Researcher: The target is the Clp protease adaptor ClpS from Bacteroidales, possibly a single domain of it.

Target sequence: MSNHYFDKPDKGSNLEEKKEKTHSLILYNDDHNEYDFVIECLIDICNHAKCQAEQCTLIAHHNGKCDVKKGDLKTLDEMRNDLIIKGLNAEIVNNN

Starting minibinder sequence: MEKVDKEFLEELYKNQLEVVSKDENSKEYKEVEKKMKKYEDELVKFFKERLAAEKGGGKKKKKN

Predicted starting complex, target first:
């Protein structure tokens, strides 16, 4: 019939469910890791382009922390755990 | 060590907040990426200086 609110989703419209970006992954500054290492971690774990990873590393250094990814809690928790395994300091915060 | 320009840092921060909020396939995301790439040369210069300072810890003749 005609398109309708929810009765007939188009066809598995997005099963990744438009994940509301309810949370942020925050990287904190640290004095132990070289900048190049932090940059590589952001590229590998958070899927940053190199330029983005460089900028986030600088932001964290000068502001103490940087929001490096927004997403849902489950996805960010996996990234946070990977960053912690690499020796970085990361936490997840709720955006509201 | 070089002081980082406050306006430069604010622009980086603004761009990062924008990009994390955008759909990666959107036009707006690509436009923020272009803005971030404008600073590529400044980033390279900054990281070369910081890397040199980190490796040569005692070379930071500070405060003499």
């Amino acid at each position: 019939m005609s398109n309708h609110y929810f009765d007939k989703p188009d066809k598995g419209s997005n099963l990744e469910e438009k994940k509301e970006k309810t949370h942020s992954l925050i990287l904190y500054n640290d004095d132990h890791n070289e900048y190049d290492f932090v940059i590589e971690c952001l590229i590998d774990i958070c899927n940053h382009a190199k330029c983005q990873a460089e900028q986030c590393t600088l932001i964290a250094h000068h502001n103490g922390k940087c929001d490096v990814k927004k997403g849902d809690l489950k996805t960010l928790d996996e990234m946070r755990n990977d960053l912690i395994i690499k020796g970085l300091n990361a936490e997840i915060v709720n955006n509201n | 060590m070089e002081k980082v320009d406050k306006e430069f840092l604010e622009e980086l921060y603004k761009n990062q907040l924008e990009v994390v909020s955008k759909d990666e396939n959107s036009k707006e995301y690509k436009e923020v990426e272009k803005k971030m790439k404008k600073y590529e040369d400044e980033l390279v210069k900054f990281f070369k200086e910081r890397l040199a300072a980190e490796k040569g810890g005692g070379k930071k003749k500070k405060k003499n």

Modeller: All the structures and binding effects here are computed predictions, not measurements.

Researcher: Would threonine in place of the binder's Leu43, with asparagine in place of Lys63, hurt how it sticks to the target?

Modeller: No, it should help, and this becomes the baseline. In the binder's second helix, Leu43 rests against target Gln55, while the smaller, polar threonine also meets Glu54 and Leu58. The binder's Phe8 picks up target Leu58 and its Glu40 reaches Cys51, though its Met36 loses some contact with Gln55. Loop position 63 has no steady contact either way, so threonine is the likelier cause.

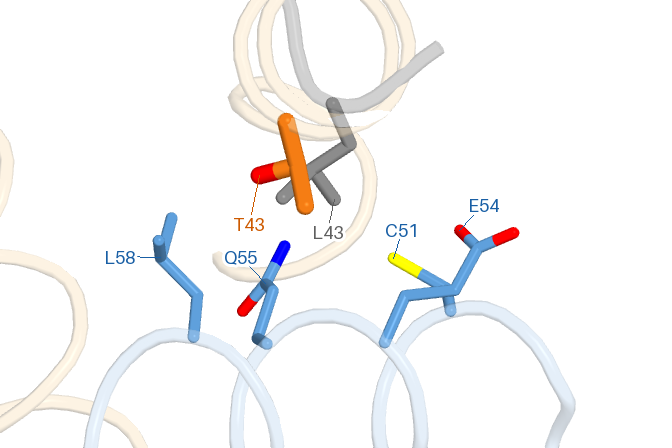
Threonine in place of Leu43 near target Glu54, Gln55 and Leu58, with the old side chain gray, the new one orange and target residues blue. In every panel, a dashed line is a polar contact in that particular model; the text counts only contacts that most of the models share.

Researcher: Does the variant with isoleucine in place of Val20 and leucine in place of Phe47 lose affinity?

Modeller: No, it gains predicted affinity, and both edits are kept. In the first helix, isoleucine preserves valine's backbone hydrogen bond to target Lys21 and extends its reach from Lys70 to Asp67 and Lys69. Lysine's long hydrocarbon stem can make a good partner for a nonpolar group. Leu47 gives up target Thr57 but retains Tyr35, Glu54 and Leu58, and the binder's Tyr13 gains a hydrogen bond to Asp67. Either edit could be responsible.

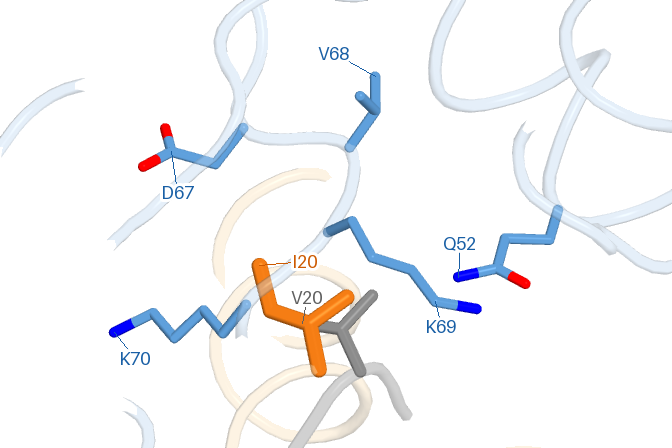
Isoleucine in place of Val20, with target Asp67, Lys69 and Lys70.

Researcher: Is methionine in place of Arg50, with histidine in place of Asn63, worth synthesizing for tighter binding?

Modeller: Likely yes: it is predicted to bind better and becomes the baseline. In the second helix, Arg50 hydrogen-bonds to target His61. Methionine trades that bond for nonpolar contact spanning Tyr35, Leu58 and His61, and the binder's Leu51 also reaches Tyr35. A flexible, uncharged chain plausibly suits this patch, although His63, which makes no steady contact, comes along too.

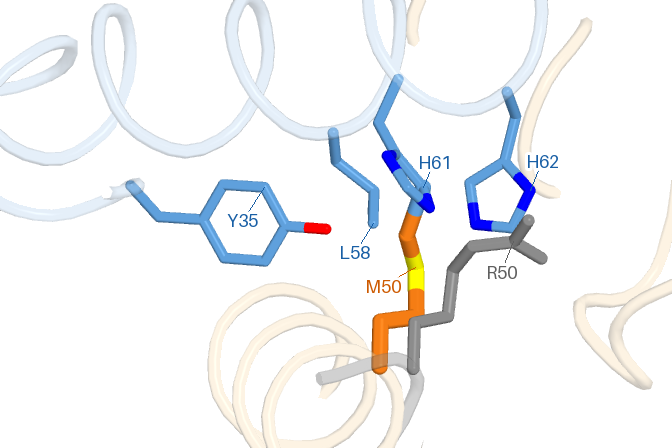
Methionine in place of Arg50, with target Tyr35, Leu58 and His61.

Researcher: Would aspartate in place of Leu9 hurt binding?

Modeller: Yes, it's predicted to hurt badly. Leu9, in the first helix, lies against target Leu58 and His62. With aspartate, no reliable bound arrangement emerges. The likely reason is that a short, charged side chain pays to shed its water and offers little to a nonpolar surface.

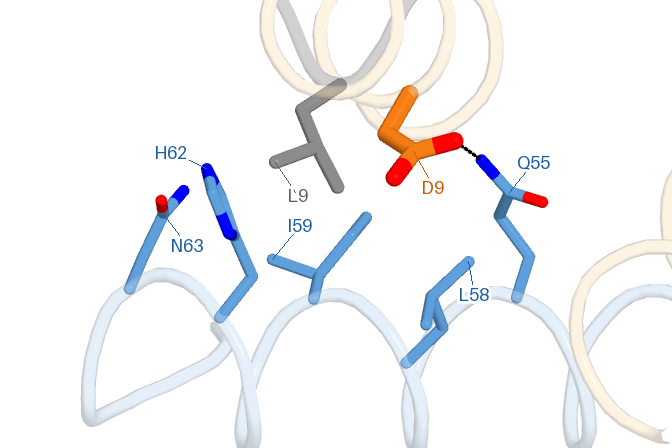
Aspartate in place of Leu9, with target Leu58, Ile59 and His62.

Researcher: Does arginine in place of Lys22, with glutamine in place of Glu40, cost affinity?

Modeller: Yes, a great deal in the prediction. Loop residue 22 keeps its backbone hydrogen bond to target Lys21. Gln40 still touches Cys51 and removes a negative charge near target Glu54, which ordinarily sounds favorable. The binder's Gln16 loses its packing against Gln52, but with small gains elsewhere, the contacts don't explain so large a drop.

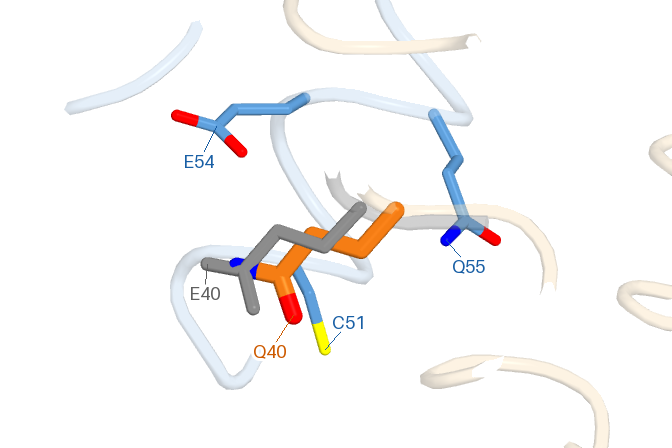
Glutamine in place of Glu40, with target Cys51, Glu54 and Gln55.

Researcher: Is serine in place of Val4, with leucine in place of Met36, worth making?

Modeller: Probably not; predicted binding looks unchanged, so the baseline stays. Serine gives up the loop's contact with target His62. In the second helix, leucine does what methionine does, leaning on target Gln52 and hydrogen-bonding through its backbone to Gln55. The binder's Thr43 adds a hydrogen bond to Gln55 and contact with Leu58, so small effects may cancel.

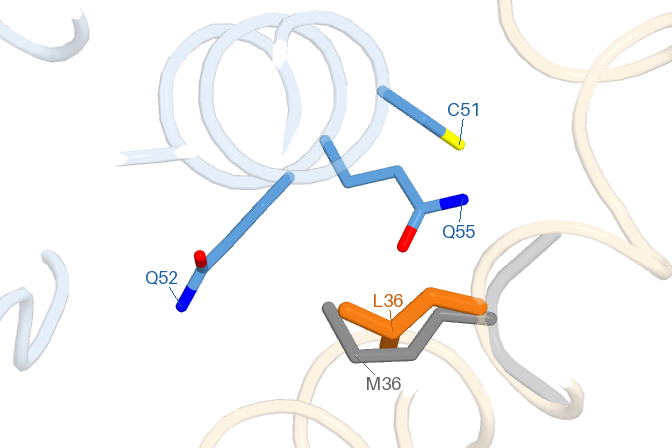
Leucine in place of Met36, with target Cys51, Gln52 and Gln55.

Researcher: Would phenylalanine in place of Tyr29 and leucine in place of Phe46 hurt?

Modeller: No, likely no real effect, and neither is kept. Both sit in the second helix. Tyr29 only grazes target Gln52, so phenylalanine has little to lose. Leu46 covers target Leu58 as Phe46 does, suggesting that this contact doesn't need an aromatic ring.

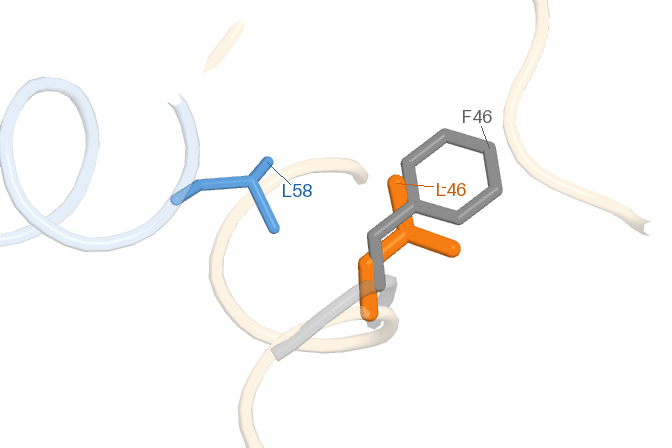
Leucine in place of Phe46, beside target Leu58.

Researcher: Does the variant with asparagine in place of Ile20 and leucine in place of Glu40 lose affinity?

Modeller: Yes, the predicted loss is large. Asn20 hydrogen-bonds to target Asp67 and stays against Lys69 and Lys70, while Leu40 touches Gln55 as well as Cys51. But the binder's Tyr13 loses its bond to Asp67, its Met36 loses the backbone bond to Gln55, and its Thr43 leaves Glu54. New hydrogen bonds needn't be a net gain, since polar groups already have partners in water. The blame can't be assigned to either edit.

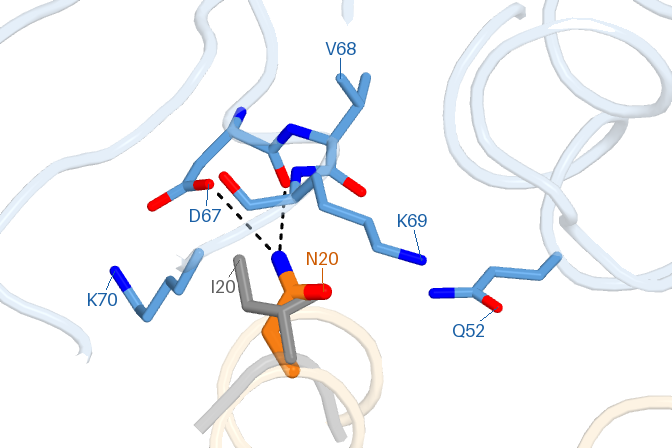
Asparagine in place of Ile20, with target Asp67, Lys69 and Lys70.

Researcher: Is phenylalanine in place of Leu12, with alanine in place of Tyr39, worth synthesizing?

Modeller: No, it probably binds far worse. In the first helix, Phe12 meets target Gln55 and Ile59 as leucine does, but the binder shifts and its Gln16 no longer packs against Gln52. Position 39 only skims Gln55 either way. The ring may be too bulky, or removing the tyrosine may unsettle the binder's own helices.

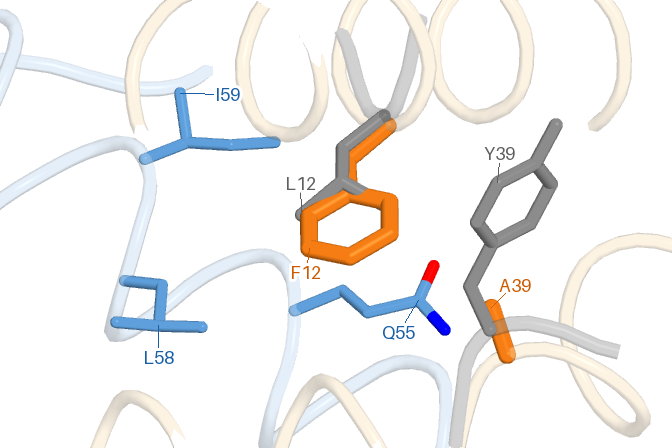
Phenylalanine in place of Leu12 and alanine in place of Tyr39, with target Gln55, Leu58 and Ile59.

Researcher: Would isoleucine in place of Leu9 hurt?

Modeller: No, the prediction is about level, and leucine stays. Isoleucine keeps target Leu58 and His62 and adds Ile59. Set beside the aspartate result, this suggests that nonpolar character matters more here than exact branching.

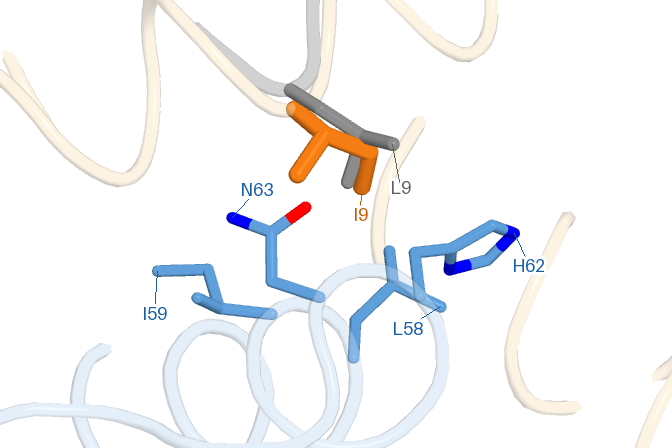
Isoleucine in place of Leu9, with target Leu58, Ile59 and His62.

Researcher: Does phenylalanine in place of both Tyr13 and Leu47 cost affinity?

Modeller: Yes, predicted affinity falls. Without its hydroxyl, residue 13 can't hydrogen-bond to target Asp67, and it only brushes Ile59 and Asn63. Phe47 adds target Tyr35, Ile39 and Thr57 to Glu54 and Leu58, yet that broader coverage doesn't rescue the variant. The lost bond is a plausible cause, though the larger ring at 47 may contribute.

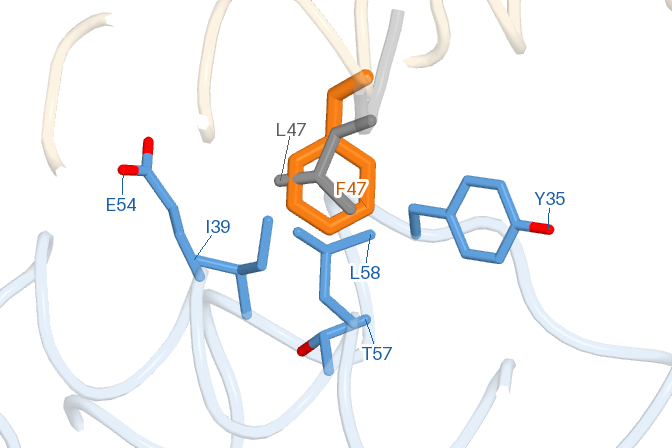
Phenylalanine in place of Leu47, with target Tyr35, Ile39, Glu54, Thr57 and Leu58.

Researcher: Is isoleucine in place of Val4, with serine in place of Glu24, worth making?

Modeller: Probably not; modelled binding is about the same, so neither is kept. Ile4 reaches target Leu58 as well as His62, while Ser24 drops a faint contact with Lys69. Both loop positions seem peripheral.

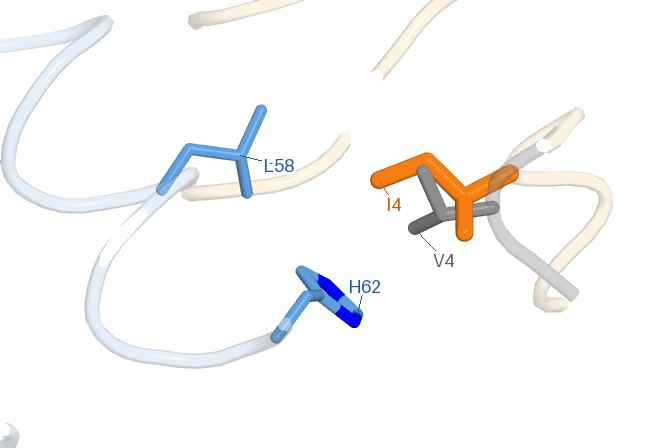
Isoleucine in place of Val4, with target Leu58 and His62.

Researcher: Would glutamate in place of Leu12 hurt?

Modeller: Yes, it's predicted to hurt severely. Leucine nestles against target Gln55 and Ile59, and with glutamate the binder has no dependable placement. This edit comes alone, so position 12 itself matters, probably because burying a charge against Ile59 is costly.

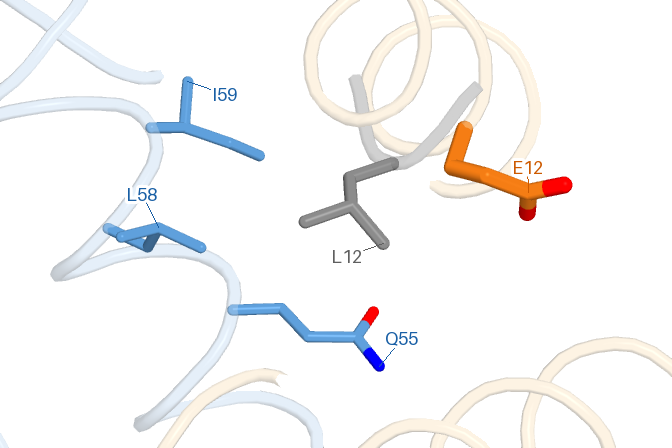
Glutamate in place of Leu12, laid onto the baseline's pose, with target Gln55, Leu58 and Ile59.

Researcher: Does the variant with valine in place of Ile20 and leucine in place of Thr43 lose affinity?

Modeller: Yes, it is expected to lose a lot. Both edits restore starting residues. Valine keeps target Lys21 and Lys70 but falls short of Asp67 and Lys69, and the binder's Tyr13 and Leu17 also let go of Asp67. Leu43 holds Glu54 and Gln55 and adds Leu58, so the visible damage lies mostly around position 20. The result supports Ile20 and Thr43 as a pair without separating them.

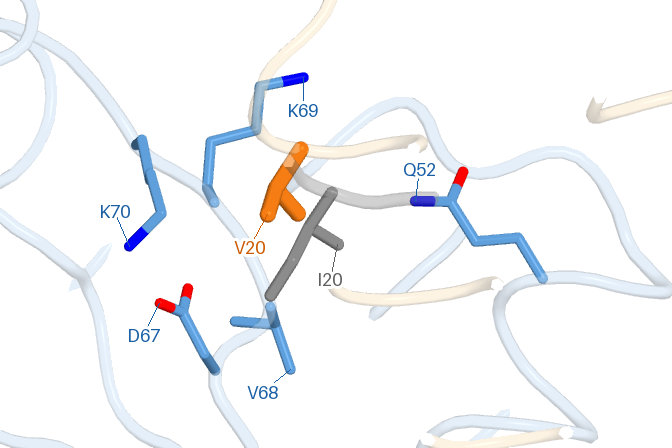
Valine in place of Ile20, with target Asp67, Lys69 and Lys70.

Researcher: Is proline in place of Phe8, with phenylalanine in place of Leu12, worth synthesizing?

Modeller: No, predicted binding is far worse. In the baseline, Phe8 lightly touches target Leu58 and Leu12 sits against Gln55 and Ile59; the variant finds no convincing way to dock. Proline lacks the backbone hydrogen that a helix normally uses and may distort the first helix. Phe12 appears in another poor variant too, so either edit could be at fault.

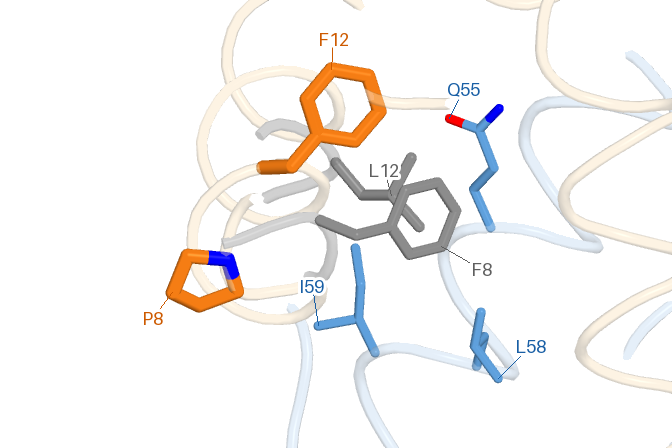
Phenylalanine in place of Leu12 and proline in place of Phe8, laid onto the baseline's pose, with target Gln55, Leu58 and Ile59.

Researcher: Would histidine in place of Leu17 and glutamate in place of Ile20 hurt?

Modeller: Yes, the pair is predicted to hurt. Glu20 forms a salt bridge with target Lys69 and hydrogen bonds to Gln52 and the Lys70 backbone. However, it leaves Asp67, residue 17 switches from Asp67 to Lys70, and the binder's Tyr13 loses its bond to Asp67. An exposed salt bridge may be too weak to repay those losses.

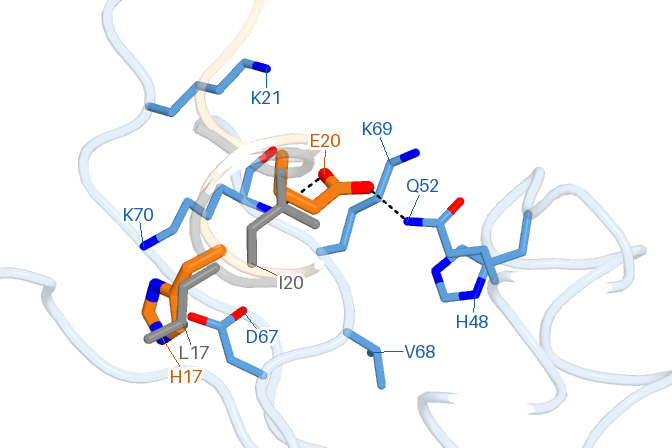
Glutamate in place of Ile20 and histidine in place of Leu17, with target Gln52, Asp67, Lys69 and Lys70.

Researcher: Does histidine in place of Met36 cost affinity?

Modeller: Yes, the computed drop is large. Histidine keeps the contact with target Gln52 and the backbone bond to Gln55, and adds Cys51 and another hydrogen bond to Gln55. Meanwhile the binder's Gln16 loses its packing against Gln52. Since leucine seems tolerated here, a rigid polar ring may fit less well than an aliphatic chain, though the contacts alone don't account for the size of the loss.

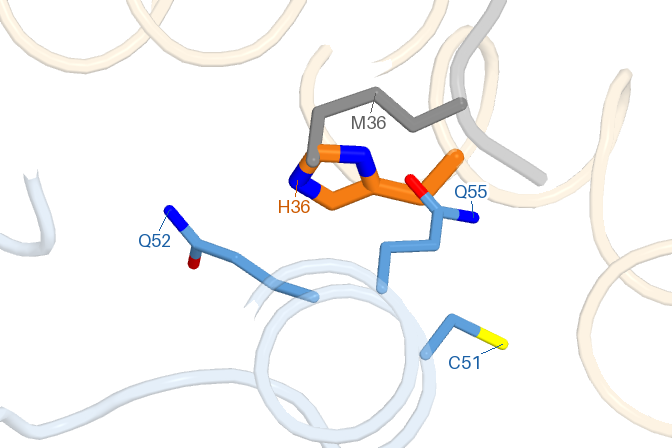
Histidine in place of Met36, with target Cys51, Gln52 and Gln55.

Researcher: Is serine in place of Met1 worth making?

Modeller: Likely yes: it is predicted to bind better, and it is kept. Neither residue at the binder's tip touches the target steadily, so the contacts offer no explanation.

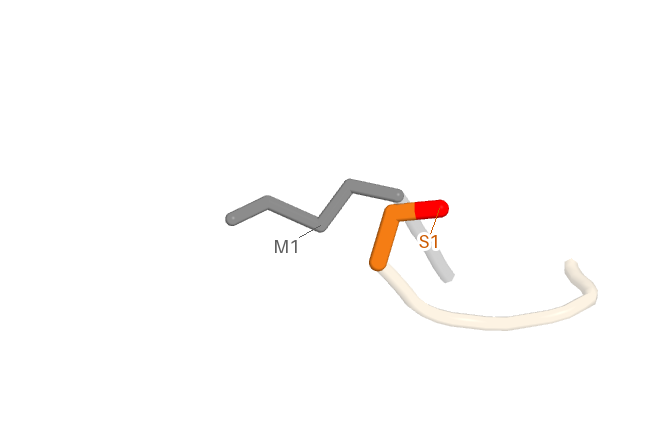
Serine in place of Met1, with no target residue close enough to draw.

Researcher: Which design comes out best overall?

Modeller: That last variant, carrying Ser1, Ile20, Thr43, Leu47, Met50 and His63. It is predicted to bind far better than the start, with a confidently modelled interface.

Final sequence: SEKVDKEFLEELYKNQLEVISKDENSKEYKEVEKKMKKYEDETVKFLKEMLAAEKGGGKKKKHN

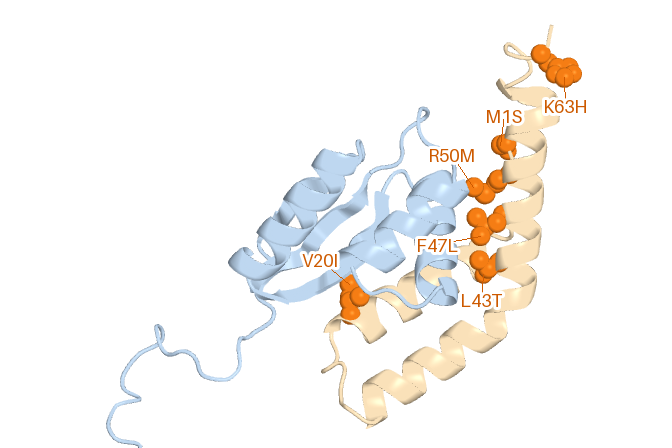
The final complex, with the target pale blue, the binder pale orange and side chains that differ from the start as orange spheres.

Researcher: What does this target want from a binder?

Modeller: The predictions favor nonpolar cover over the target helix bearing Gln55, Leu58, Ile59 and His62. The clearest requirements are leucine or isoleucine at binder position 9 and leucine at 12. Along the second helix, they favor methionine or leucine at 36, threonine at 43, phenylalanine or leucine at 46, leucine at 47, and methionine at 50 against target Tyr35 and His61.

At the target's strand, they favor the binder's Ile20 against Asp67, Lys69 and Lys70, with its Tyr13 hydrogen-bonding to Asp67, its Leu17 alongside, and its Gln16 linking Gln52 to the Asp67 backbone. Many of these preferences rest on paired edits and are less certain.

They argue against acidic residues at 9 or 12 and histidine at 36. More tentatively, avoid phenylalanine at 12, proline at 8, smaller or polar residues at 20, and replacing Glu40 merely because it sits near a like charge. Extra contacts are no guarantee of better predicted binding, especially when the binder's hold on target Asp67 or Gln52 loosens.